The binder covered a largely nonpolar helical surface, bordered by arginines and other polar side chains, on DevR/DosR, a DNA-binding transcriptional activator from Mycobacterium tuberculosis. It was a minibinder of 74 residues and three helices, and it met this surface with its first two helices and the loop between them.

Target sequence: MVKVFLVDDHEVVRRGLVDLLGADPELDVVGEAGSVAEAMARVPAARPDVAVLDVRLPDGNGIELCRDLLSRMPDLRCLILTSYTSDEAMLDAILAGASGYVVKDIKGMELARAVKDVGAGRSLLDNRAAAALMAKLRGAAEKQDPLSGLTDQERTLLGLLSEGLTNKQIADRMFLAEKTVKNYVSRLLAKLGMERRTQAAVFATELKRSRPPGDGP

Starting binder: SRVRYSPEFTKYEFYELLVRLIRAHEAQQARRGRAGEYSQEFVERIVTLLRAFEDGNAARGRRALDELYDLLAQ

Structure prediction before any mutation:
Amino acid sequence: MVKVFLVDDHEVVRRGLVDLLGADPELDVVGEAGSVAEAMARVPAARPDVAVLDVRLPDGNGIELCRDLLSRMPDLRCLILTSYTSDEAMLDAILAGASGYVVKDIKGMELARAVKDVGAGRSLLDNRAAAALMAKLRGAAEKQDPLSGLTDQERTLLGLLSEGLTNKQIADRMFLAEKTVKNYVSRLLAKLGMERRTQAAVFATELKRSRPPGDGP
Amino acid sequence: SRVRYSPEFTKYEFYELLVRLIRAHEAQQARRGRAGEYSQEFVERIVTLLRAFEDGNAARGRRALDELYDLLAQ
């Protein structure tokens, strides 16, 4: 018997869902709420196995409610109801700790099955959702790259500075005039927020040591 | 080799760690004939590690990272 708590702000819809879920012999609807505040007050006392949370509530967001409930009740499992599927909503639900999410226009028997699956400890996260999360994390990592704002030429210049080369040596290596290199070094230092070329050289050297080795050969 | 969890991680250092863990899992899955697939346990631990970093919870971060390394060693 899976104990279910339902949170939905539409009274007619909520009543229909309570009736539907309560008709299933494997489910026990132990409470309901129409708002975030009401849910936060009632869910801990009801001690459900599964909370079914509508995304849109009059006083907040069901995904944030999920996050708040799970912080307080780590063993609770949450199933998010959404009006439509989007990658952004799905990722938000995963990051909040939800066990799954379901489009709200789902047929009642499919909702009852989803609730039972989550109550049995299954996650409704599919591989498409996992891949989207990993892609999002890679994108975030790229934004943190301290070299992300540098052109290829600027990255080359920074590398040569870390080798201790003079402007003349760099000019020879890059097939540029020495005066051009001097100007490029000055602009690079300004872009990195540095006053001296030795600061850039140390930065580049330390960055090479702090970065994990790439893929092997 | 395993990186120790540090409460002093910059965002850059932390996200570099996440990418390394993700790539290691992808390689592990490819060796198992499951290229392009992610295990639910790995995903759950990545989310736990991320939440621990965002919350500043070093103890939870250390446990999540250790568990991820254990998963990757299998």
């Amino acid at each position: 018997m899976v104990k279910v708590f339902l949170v939905d702000d539409h009274e007619v819809v909520r009543r229909g869902l309570v009736d539907l879920l309560g008709a299933d012999p494997e489910l026990d609807v132990v409470g309901e709420a129409g708002s975030v505040a009401e849910a936060m007050a009632r869910v801990p006392a009801a001690r459900p196995d599964v909370a079914v949370l509508d995304v849109r509530l009059p006083d907040g967001n069901g995904i944030e409610l999920c996050r708040d409930l799970l912080s307080r009740m780590p063993d609770l499992r949450c199933l998010i109801l959404t009006s439509y599927t989007s990658d952004e909503a799905m990722l938000d639900a995963i990051l909040a700790g939800a066990s799954g999410y379901v489009v709200k226009d789902i047929k009642g028997m499919e909702l009852a099955r989803a609730v039972k699956d989550v109550g049995a400890g299954r996650s409704l996260l599919d591989n498409r959702a996992a891949a989207a999360l990993m892609a999002k994390l890679r994108g975030a990592a790229e934004k943190q790259d301290p070299l992300s704002g540098l052109t290829d030429q600027e990255r080359t210049l920074l590398g040569l500075l870390s080798e201790g080369l003079t402007n003349k040596q760099i000019a020879d290596r890059m097939f540029l005039a020495e005066k051009t290199v001097k100007n490029y070094v000055s602009r690079l230092l300004a872009k990195l927020g540095m006053e001296r070329r030795t600061q850039a050289a140390v930065f580049a050297t330390e960055l090479k040591r702090s970065r994990p080795p790439g893929d092997g050969p | 080799s395993r990186v120790r969890y540090s409460p002093e991680f910059t965002k850059y250092e932390f996200y570099e760690l996440l990418v390394r863990l993700i790539r290691a899992h992808e390689a592990q899955q490819a060796r198992r004939g499951r290229a392009g697939e992610y295990s639910q346990e790995f995903v759950e631990r990545i989310v736990t590690l991320l939440r621990a970093f965002e919350d500043g919870n070093a103890a939870r971060g250390r446990r999540a990272l250790d568990e991820l390394y254990d998963l990757l060693a299998q």

No experiment stands behind these structures or binding outcomes; all are computed predictions. Each step mutated the running best, initially the starting binder, and its mutations were carried forward only where stated.

## Step 1: Position 46

Ile46Leu changed a helix 2 residue that only grazed target Leu137. Taken on its own, it appeared to favor predicted binding slightly, and it entered the running best. Leu46 rested against target Met134, suggesting that moving the side chain's branch point improved the nonpolar fit. Binder Arg51 also gained hydrogen bonds to the target's Ser71 and Arg67 backbone.

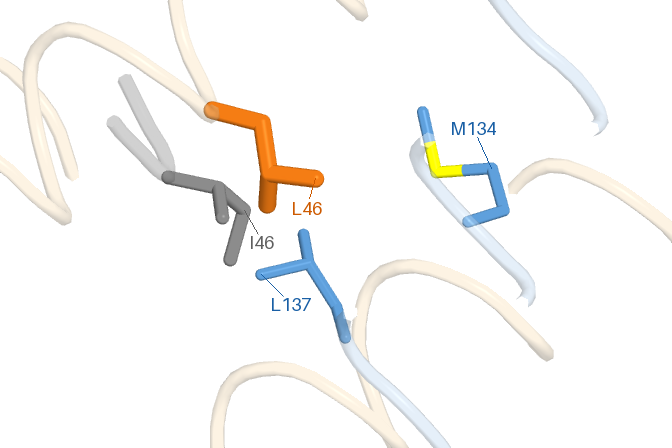
Ile46Leu, with the old side chain in gray, the new in orange, and target Met134 and Leu137 in blue. Only one of the repeated predictions is pictured each time, with dashes for its possible hydrogen bonds; only those that persist from model to model count as bonds in the text.

## Step 2: Positions 15, 26, 43

Before Tyr15Lys + Glu26Ile + Val43Trp, the tyrosine lay across target Ala140, Ala141 and Gln144, the glutamate paired with target Arg138, and the valine brushed target Ala130, Leu133 and Met134. The mutated binder was predicted to underperform the running best by a wide margin. It could not be placed reliably, so the contacts could not identify a cause.

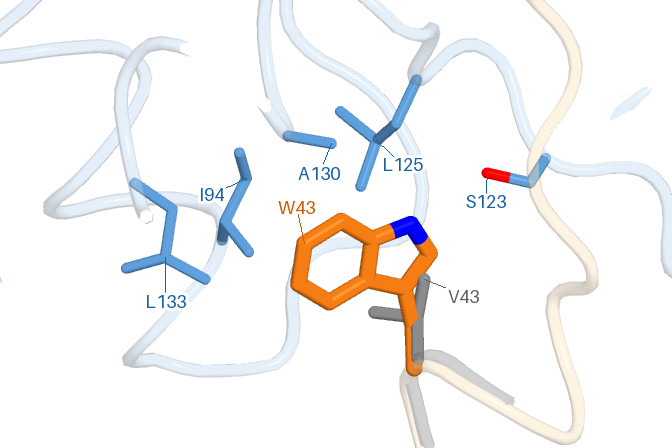
Val43Trp near target Leu125, Ala130 and Leu133, with the old binder superimposed on the new pose.

## Step 3: Positions 13, 16, 70

Glu13Gln + Glu16Gln + Asp70Glu altered acidic residues in helices 1 and 3, none with a lasting target contact. Were these mutations adopted, the target would be expected to be held about equally tightly. Gln16 just reached target Ala141, and conservative changes at the periphery presumably mattered little.

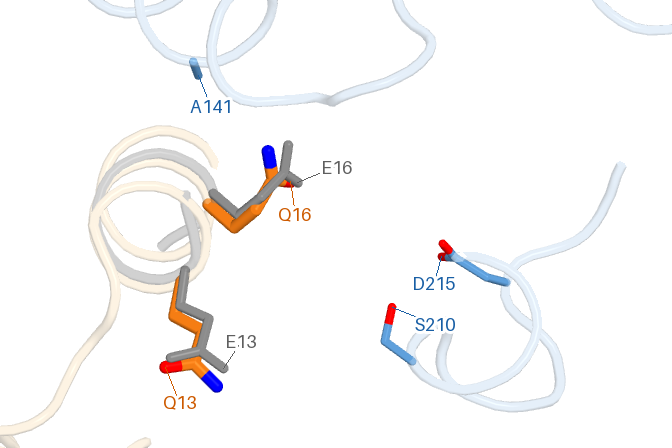
Glu16Gln and Glu13Gln with target Ala141, Ser210 and Asp215.

## Step 4: Position 22

Ile22Ser replaced a helix 1 side chain seated on target Met134 and Leu137. The variant's modelled affinity probably sank slightly below that of the running best. Serine still met the methionine but no longer packed against the leucine, so the likely cost was poorer cover of this nonpolar patch.

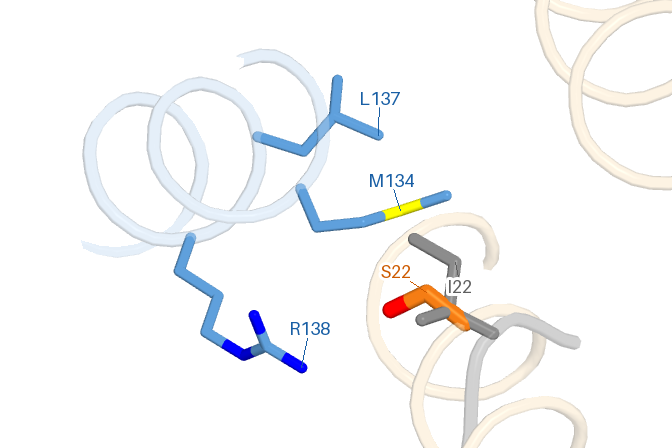
Ile22Ser beside target Met134, Leu137 and Arg138.

## Step 5: Positions 38, 47, 60

Tyr38Val + Val47Ile + Arg60Thr removed a loop tyrosine that covered target Ala130, Ala131 and Met134. The original valine had lightly touched the patch around target Ile94, and the arginine target Ser71 and Pro74. The variant's predicted affinity decreased sharply. Val38 kept the backbone hydrogen bond to target Asn127 but lost target Ala131, while Ile47 packed against target Ile94 and Leu133. Losing the broad aromatic ring was a plausible cause, though it was not isolated.

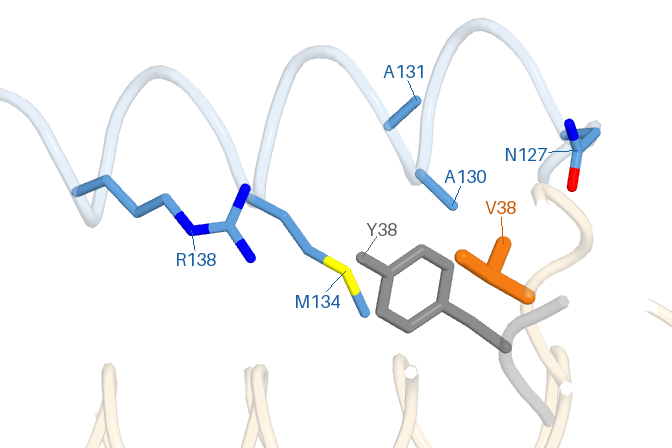
Tyr38Val with target Asn127, Ala130, Ala131 and Met134.

## Step 6: Positions 4, 16, 53

Arg4Glu + Glu16Arg + Phe53Gly changed residues with no regular partner on the target. The variant's affinity was estimated to be lower than that of the running best. The binder shifted, and its Arg16 lay against target Arg211. Repulsion between those positive charges may have hurt, as may the flexibility of glycine in helix 2.

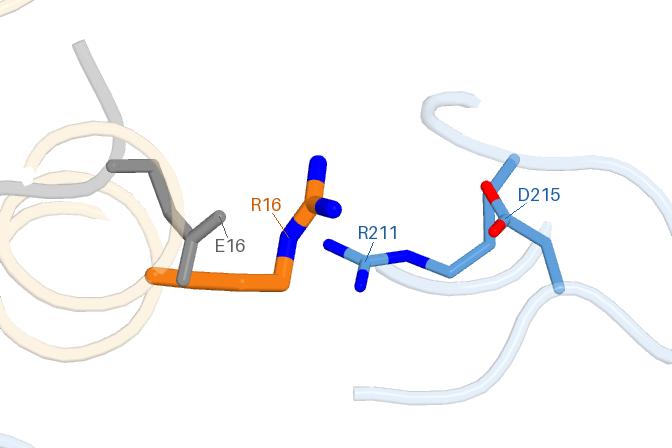
Glu16Arg with target Arg211 and Asp215.

## Step 7: Position 11

Lys11Arg exchanged a helix 1 residue that leaned on target Gln144. By itself, the mutation appeared neutral for predicted binding. Arginine kept the same contact, suggesting that either long, basic side chain could serve.

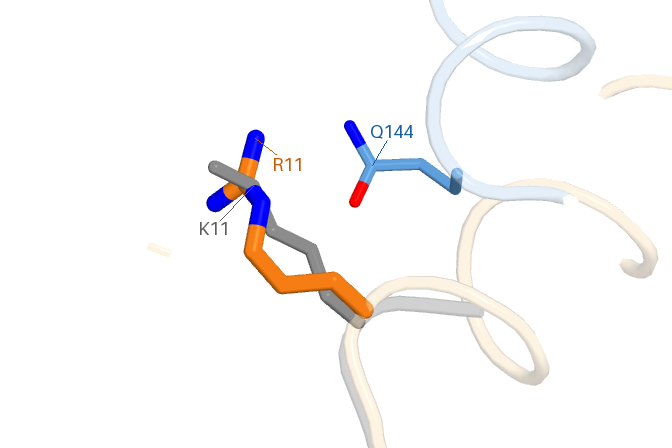
Lys11Arg beside target Gln144.

## Step 8: Positions 15, 43, 50

Tyr15Ser + Val43Met + Leu50Tyr replaced the ring over target Ala140, Ala141 and Gln144, the valine near target Met134, and a leucine skimming target Leu95 and Leu137. This binder fell far short of the running best in predicted binding. Ser15 lost target Ala140, while Met43 engaged target Leu125, Ala130 and Met134, and Tyr50 both target leucines. The added packing did not rescue the design. Lost cover at binder position 15 or extra bulk at 43 could have been responsible.

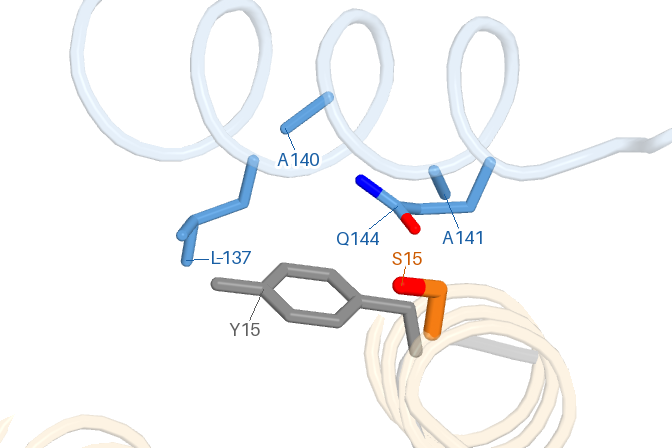
Tyr15Ser with target Ala140, Ala141 and Gln144.

## Step 9: Positions 9, 15, 67

Of the binder residues replaced in Phe9Met + Tyr15Lys + Glu67Arg, only the tyrosine had consistently touched the target, at Ala140, Ala141 and Gln144. With these mutations, the target was expected to be held more weakly. Lys15 retained only Ala141 of those partners, and binder Lys11 lost target Gln144. A flexible cation perhaps covered the alanines poorly, although the other mutations could have contributed.

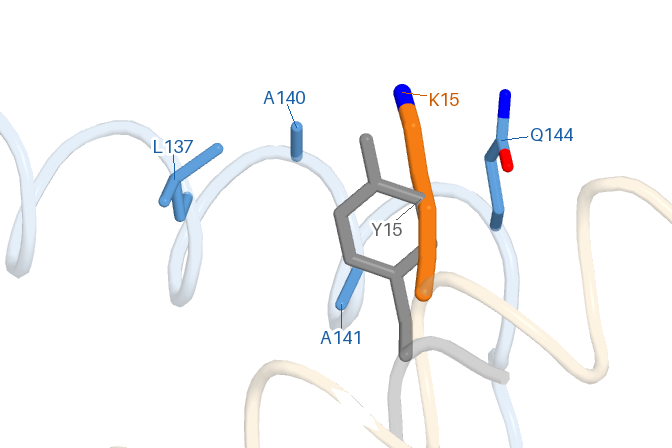
Tyr15Lys with target Ala140, Ala141 and Gln144.

## Step 10: Positions 16, 36, 55

Glu16Tyr + Gly36Asn + Asp55Leu changed an unengaged glutamate, a loop glycine whose backbone hydrogen-bonded to target Asn127, and an aspartate grazing target Ser71. Computed affinity probably dropped below that of the running best. Tyr16 reached target Arg211, Pro212 and Asp215, Asn36 kept the backbone bond, and Leu55 packed against the serine. However, binder Arg51 lost its hydrogen bonds to target Arg67 and Ser71, hinting that leucine suited this polar edge poorly.

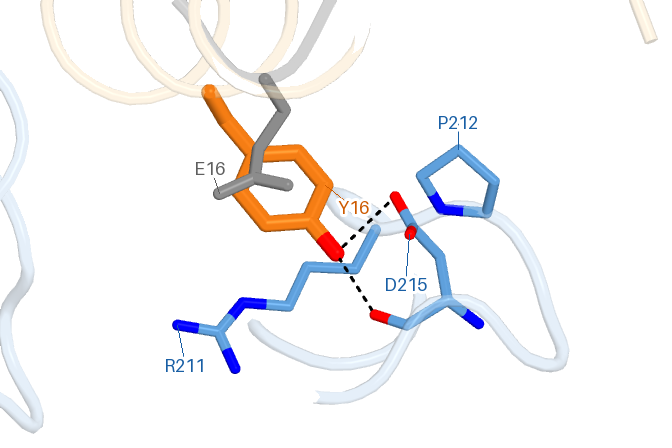
Glu16Tyr with target Arg211, Pro212 and Asp215.

## Step 11: Positions 16, 67, 73

Glu16Gln + Glu67Arg + Ala73Asp involved binder residues without persistent target contacts. The variant's predicted affinity was essentially maintained. Gln16 met target Pro212, while both helix 3 positions stayed off the interface, which probably explained their tolerance of altered charge.

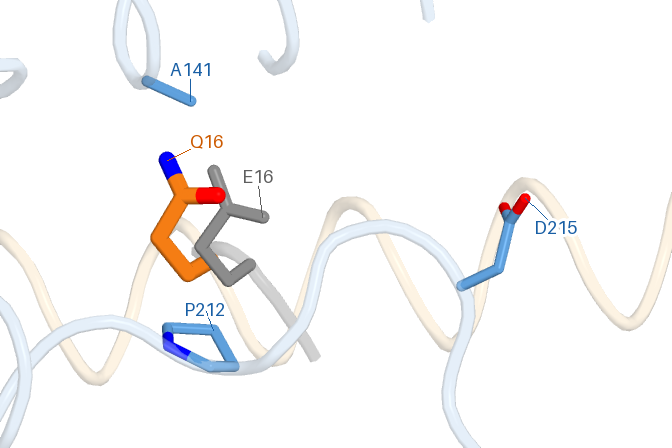
Glu16Gln with target Ala141, Pro212 and Asp215.

## Step 12: Positions 15, 16, 50

Tyr15Glu + Glu16Gln + Leu50Tyr replaced the tyrosine on target Ala140, Ala141 and Gln144, its unengaged neighbor, and the leucine brushing target Leu95 and Leu137. Affinity was estimated to be slightly higher than that of the running best, and all three mutations were carried forward. Glu15 still covered both alanines, unlike serine or lysine earlier. Tyr50 settled against both leucines, and binder Arg51 also reached target Leu95. That packing may have helped, but no single mutation could be credited.

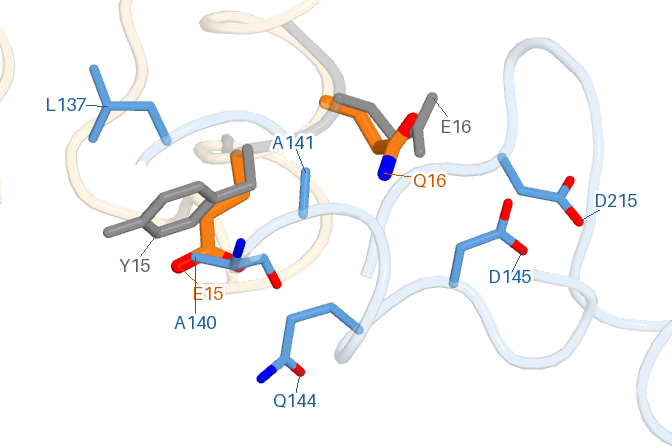
Tyr15Glu and Glu16Gln with target Ala140, Ala141, Gln144 and Asp145.

## Step 13: Positions 13, 37, 40

Before Glu13Gln + Glu37Tyr + Gln40Asp, the first residue had no steady partner, and the others only skimmed target Asn127 and Ser123, respectively. Taken together, the mutations appeared binding-neutral in the prediction. Gln13 met target Leu192, Tyr37 lay on target Asn127, and Asp40 brushed target Leu125. These rim contacts apparently brought little net benefit.

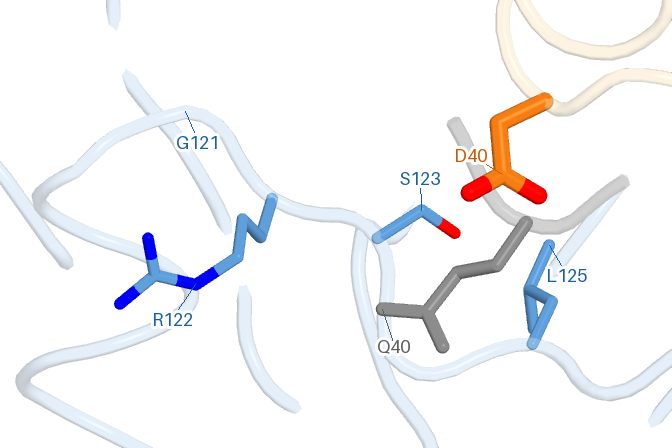
Gln40Asp with target Gly121, Arg122, Ser123 and Leu125.

## Step 14: Positions 23, 40, 43

Arg23Glu + Gln40Thr + Val43Trp changed an arginine close to target Arg138, the glutamine near target Ser123, and a valine now resting on target Met134. This binder was predicted to underperform the running best. Glu23 removed a like-charge pairing but formed no salt bridge, and Thr40 remained marginal. Trp43 left the methionine for target Ser123 and Leu125, suggesting that the large ring could not occupy the valine's seat.

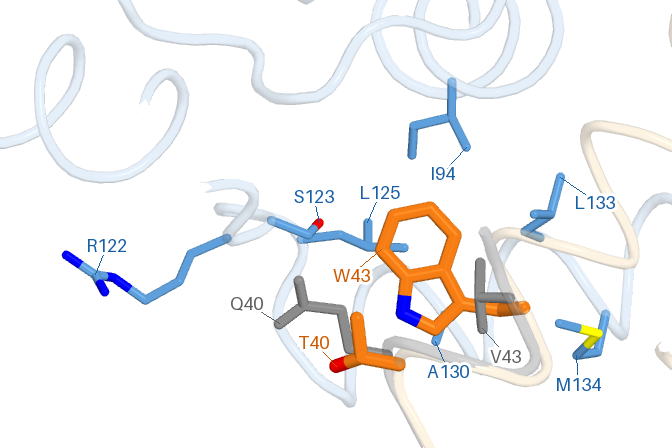
Val43Trp and Gln40Thr with target Ser123, Leu125 and Met134.

## Step 15: Position 50

Tyr50Val removed the ring lying against target Leu95 and Leu137. Were it adopted, the modelled hold on the target would be about equally tight. Valine only grazed Leu95, so the ring's packing seemed dispensable, although a new salt bridge from binder Glu8 to target Arg196 might have compensated.

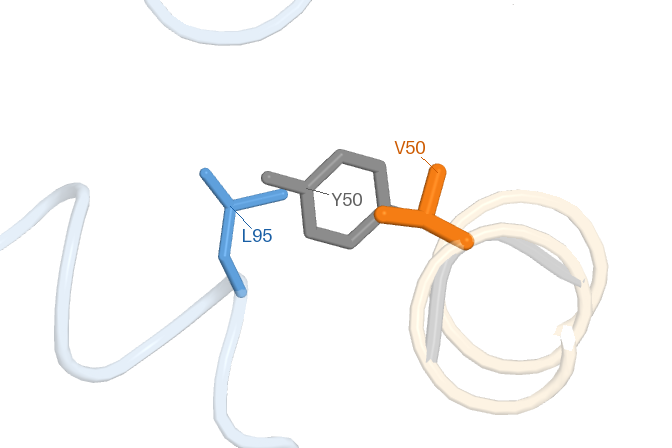
Tyr50Val near target Leu95, with the old binder superimposed on the new pose.

## Step 16: Positions 40, 47, 50

Gln40Asp + Val47Tyr + Tyr50Phe altered helix 2, where the glutamine grazed target Ser123, the valine sat on target Ile94 and Leu95, and the tyrosine on target Leu95 and Leu137. Predicted affinity probably sank far below that of the running best, and no dependable binding geometry emerged. Since Asp40 and a smaller residue at 50 had been tolerated, crowding by Tyr47 was the likeliest explanation.

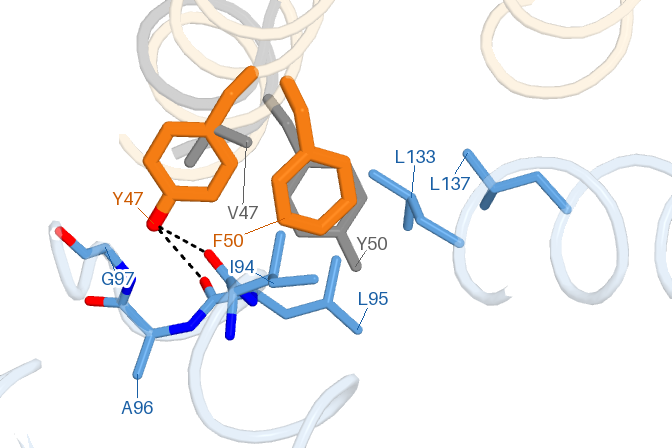
Val47Tyr and Tyr50Phe with target Ile94, Leu95, Leu133 and Leu137.

## Step 17: Position 36

Gly36Asn added a side chain to the loop residue hydrogen-bonded to target Asn127. The variant's computed affinity was roughly maintained. The bond survived, presumably because it needed only the binder's backbone. This pointed toward the other mutations as the source of the loss in step 10.

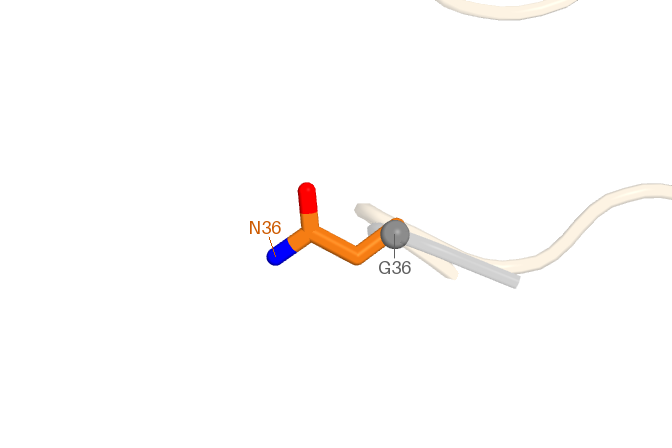
Gly36Asn, with no target residue near enough to be drawn.

## Step 18: Positions 8, 43, 55

Glu8Lys + Val43Trp + Asp55Gln replaced a free loop glutamate, the valine on target Met134, and an aspartate that now bonded to target Arg67 and Ser71. Affinity was estimated to be much lower than that of the running best. Gln55 kept the hydrogen bond to the serine but lost the salt bridge to the arginine. Trp43 contacted target Leu125, Ala130 and Met134, while binder Gly36, Tyr38 and Val47 lost contacts. Tryptophan may have wedged its neighbors away, compounding the lost charge pair.

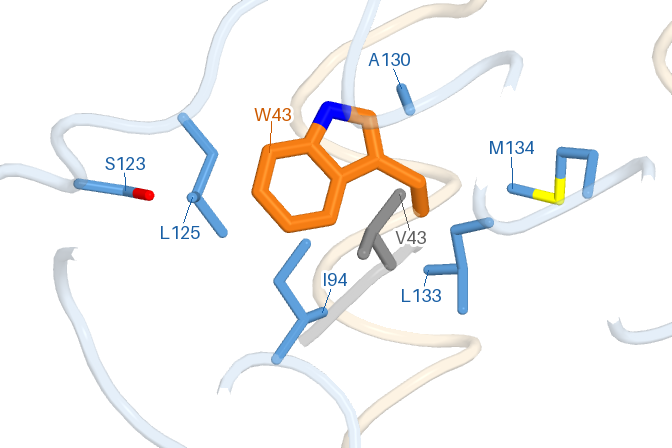
Val43Trp with target Leu125, Ala130 and Met134.

## Step 19: Positions 15, 23, 50

Glu15Tyr + Arg23Asp + Tyr50His changed the glutamate on target Ala140 and Ala141, the arginine beside target Arg138, and the tyrosine on target Leu95 and Leu137. Together, the mutations appeared to favor predicted binding, and they were kept. Tyr15 covered both alanines and, with binder Lys11, regained target Gln144. Asp23 formed a salt bridge with target Arg138, and His50 retained target Leu95. Turning repulsion into attraction and restoring the ring at 15 were both plausible contributors.

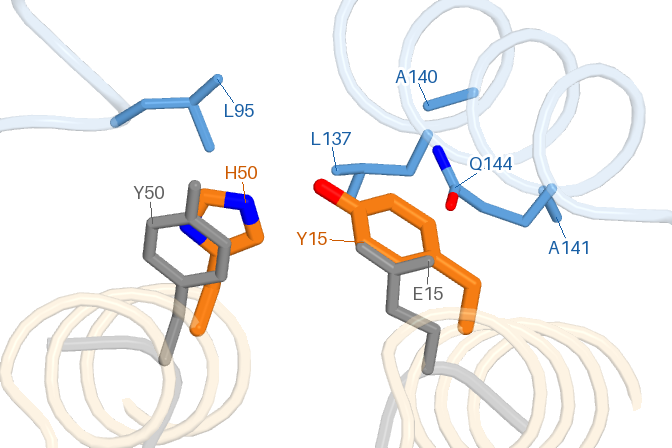
Glu15Tyr and Tyr50His with target Leu95, Leu137, Ala140, Ala141 and Gln144.

## The design and its interface

The best design overall came from step 19 and differed from the start by Glu16Gln + Arg23Asp + Ile46Leu + Leu50His. It ranked far above the start in predicted binding, and its interface was modelled with confidence.

Final binder: SRVRYSPEFTKYEFYQLLVRLIDAHEAQQARRGRAGEYSQEFVERLVTLHRAFEDGNAARGRRALDELYDLLAQ

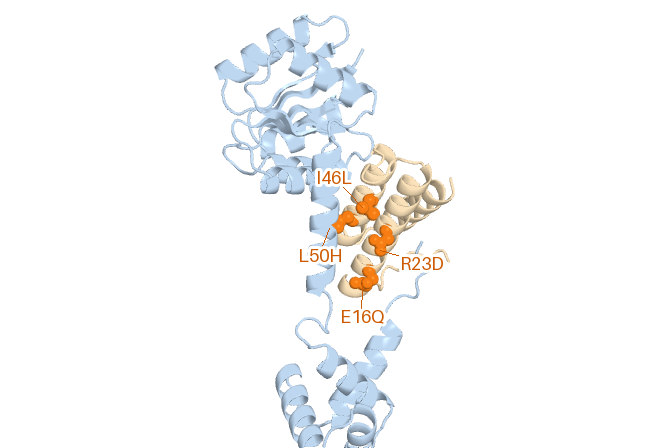
The whole final complex, with the target in pale blue, the binder in pale orange, and side chains that differ from the start as orange spheres.

The predictions favored a nonpolar center of modestly sized side chains: binder Ile22 and Leu46 against target Met134, a compact Val43 nearby, and Val47 on target Ile94 and Leu95. Tyrosines at binder positions 15 and 38 suited the alanine-rich patches on either side, although glutamate at 15 was accommodated in one combination. Around the rim, the favored design answered target arginines with acids, setting binder Asp23 and Glu26 against Arg138, binder Glu44 against Arg77, and binder Asp55 against Arg67.

Binder positions 11, 36 and 50 tolerated the single substitutions tried. The predictions argued against serine at 22 and, less directly because these came in combinations, against bulky residues at 43, tyrosine at 47, valine at 38, serine or lysine at 15, and loss of the acid at 55. Extra peripheral contacts often brought no predicted gain, and the better-ranked designs preserved the central fit while complementing the charges around it.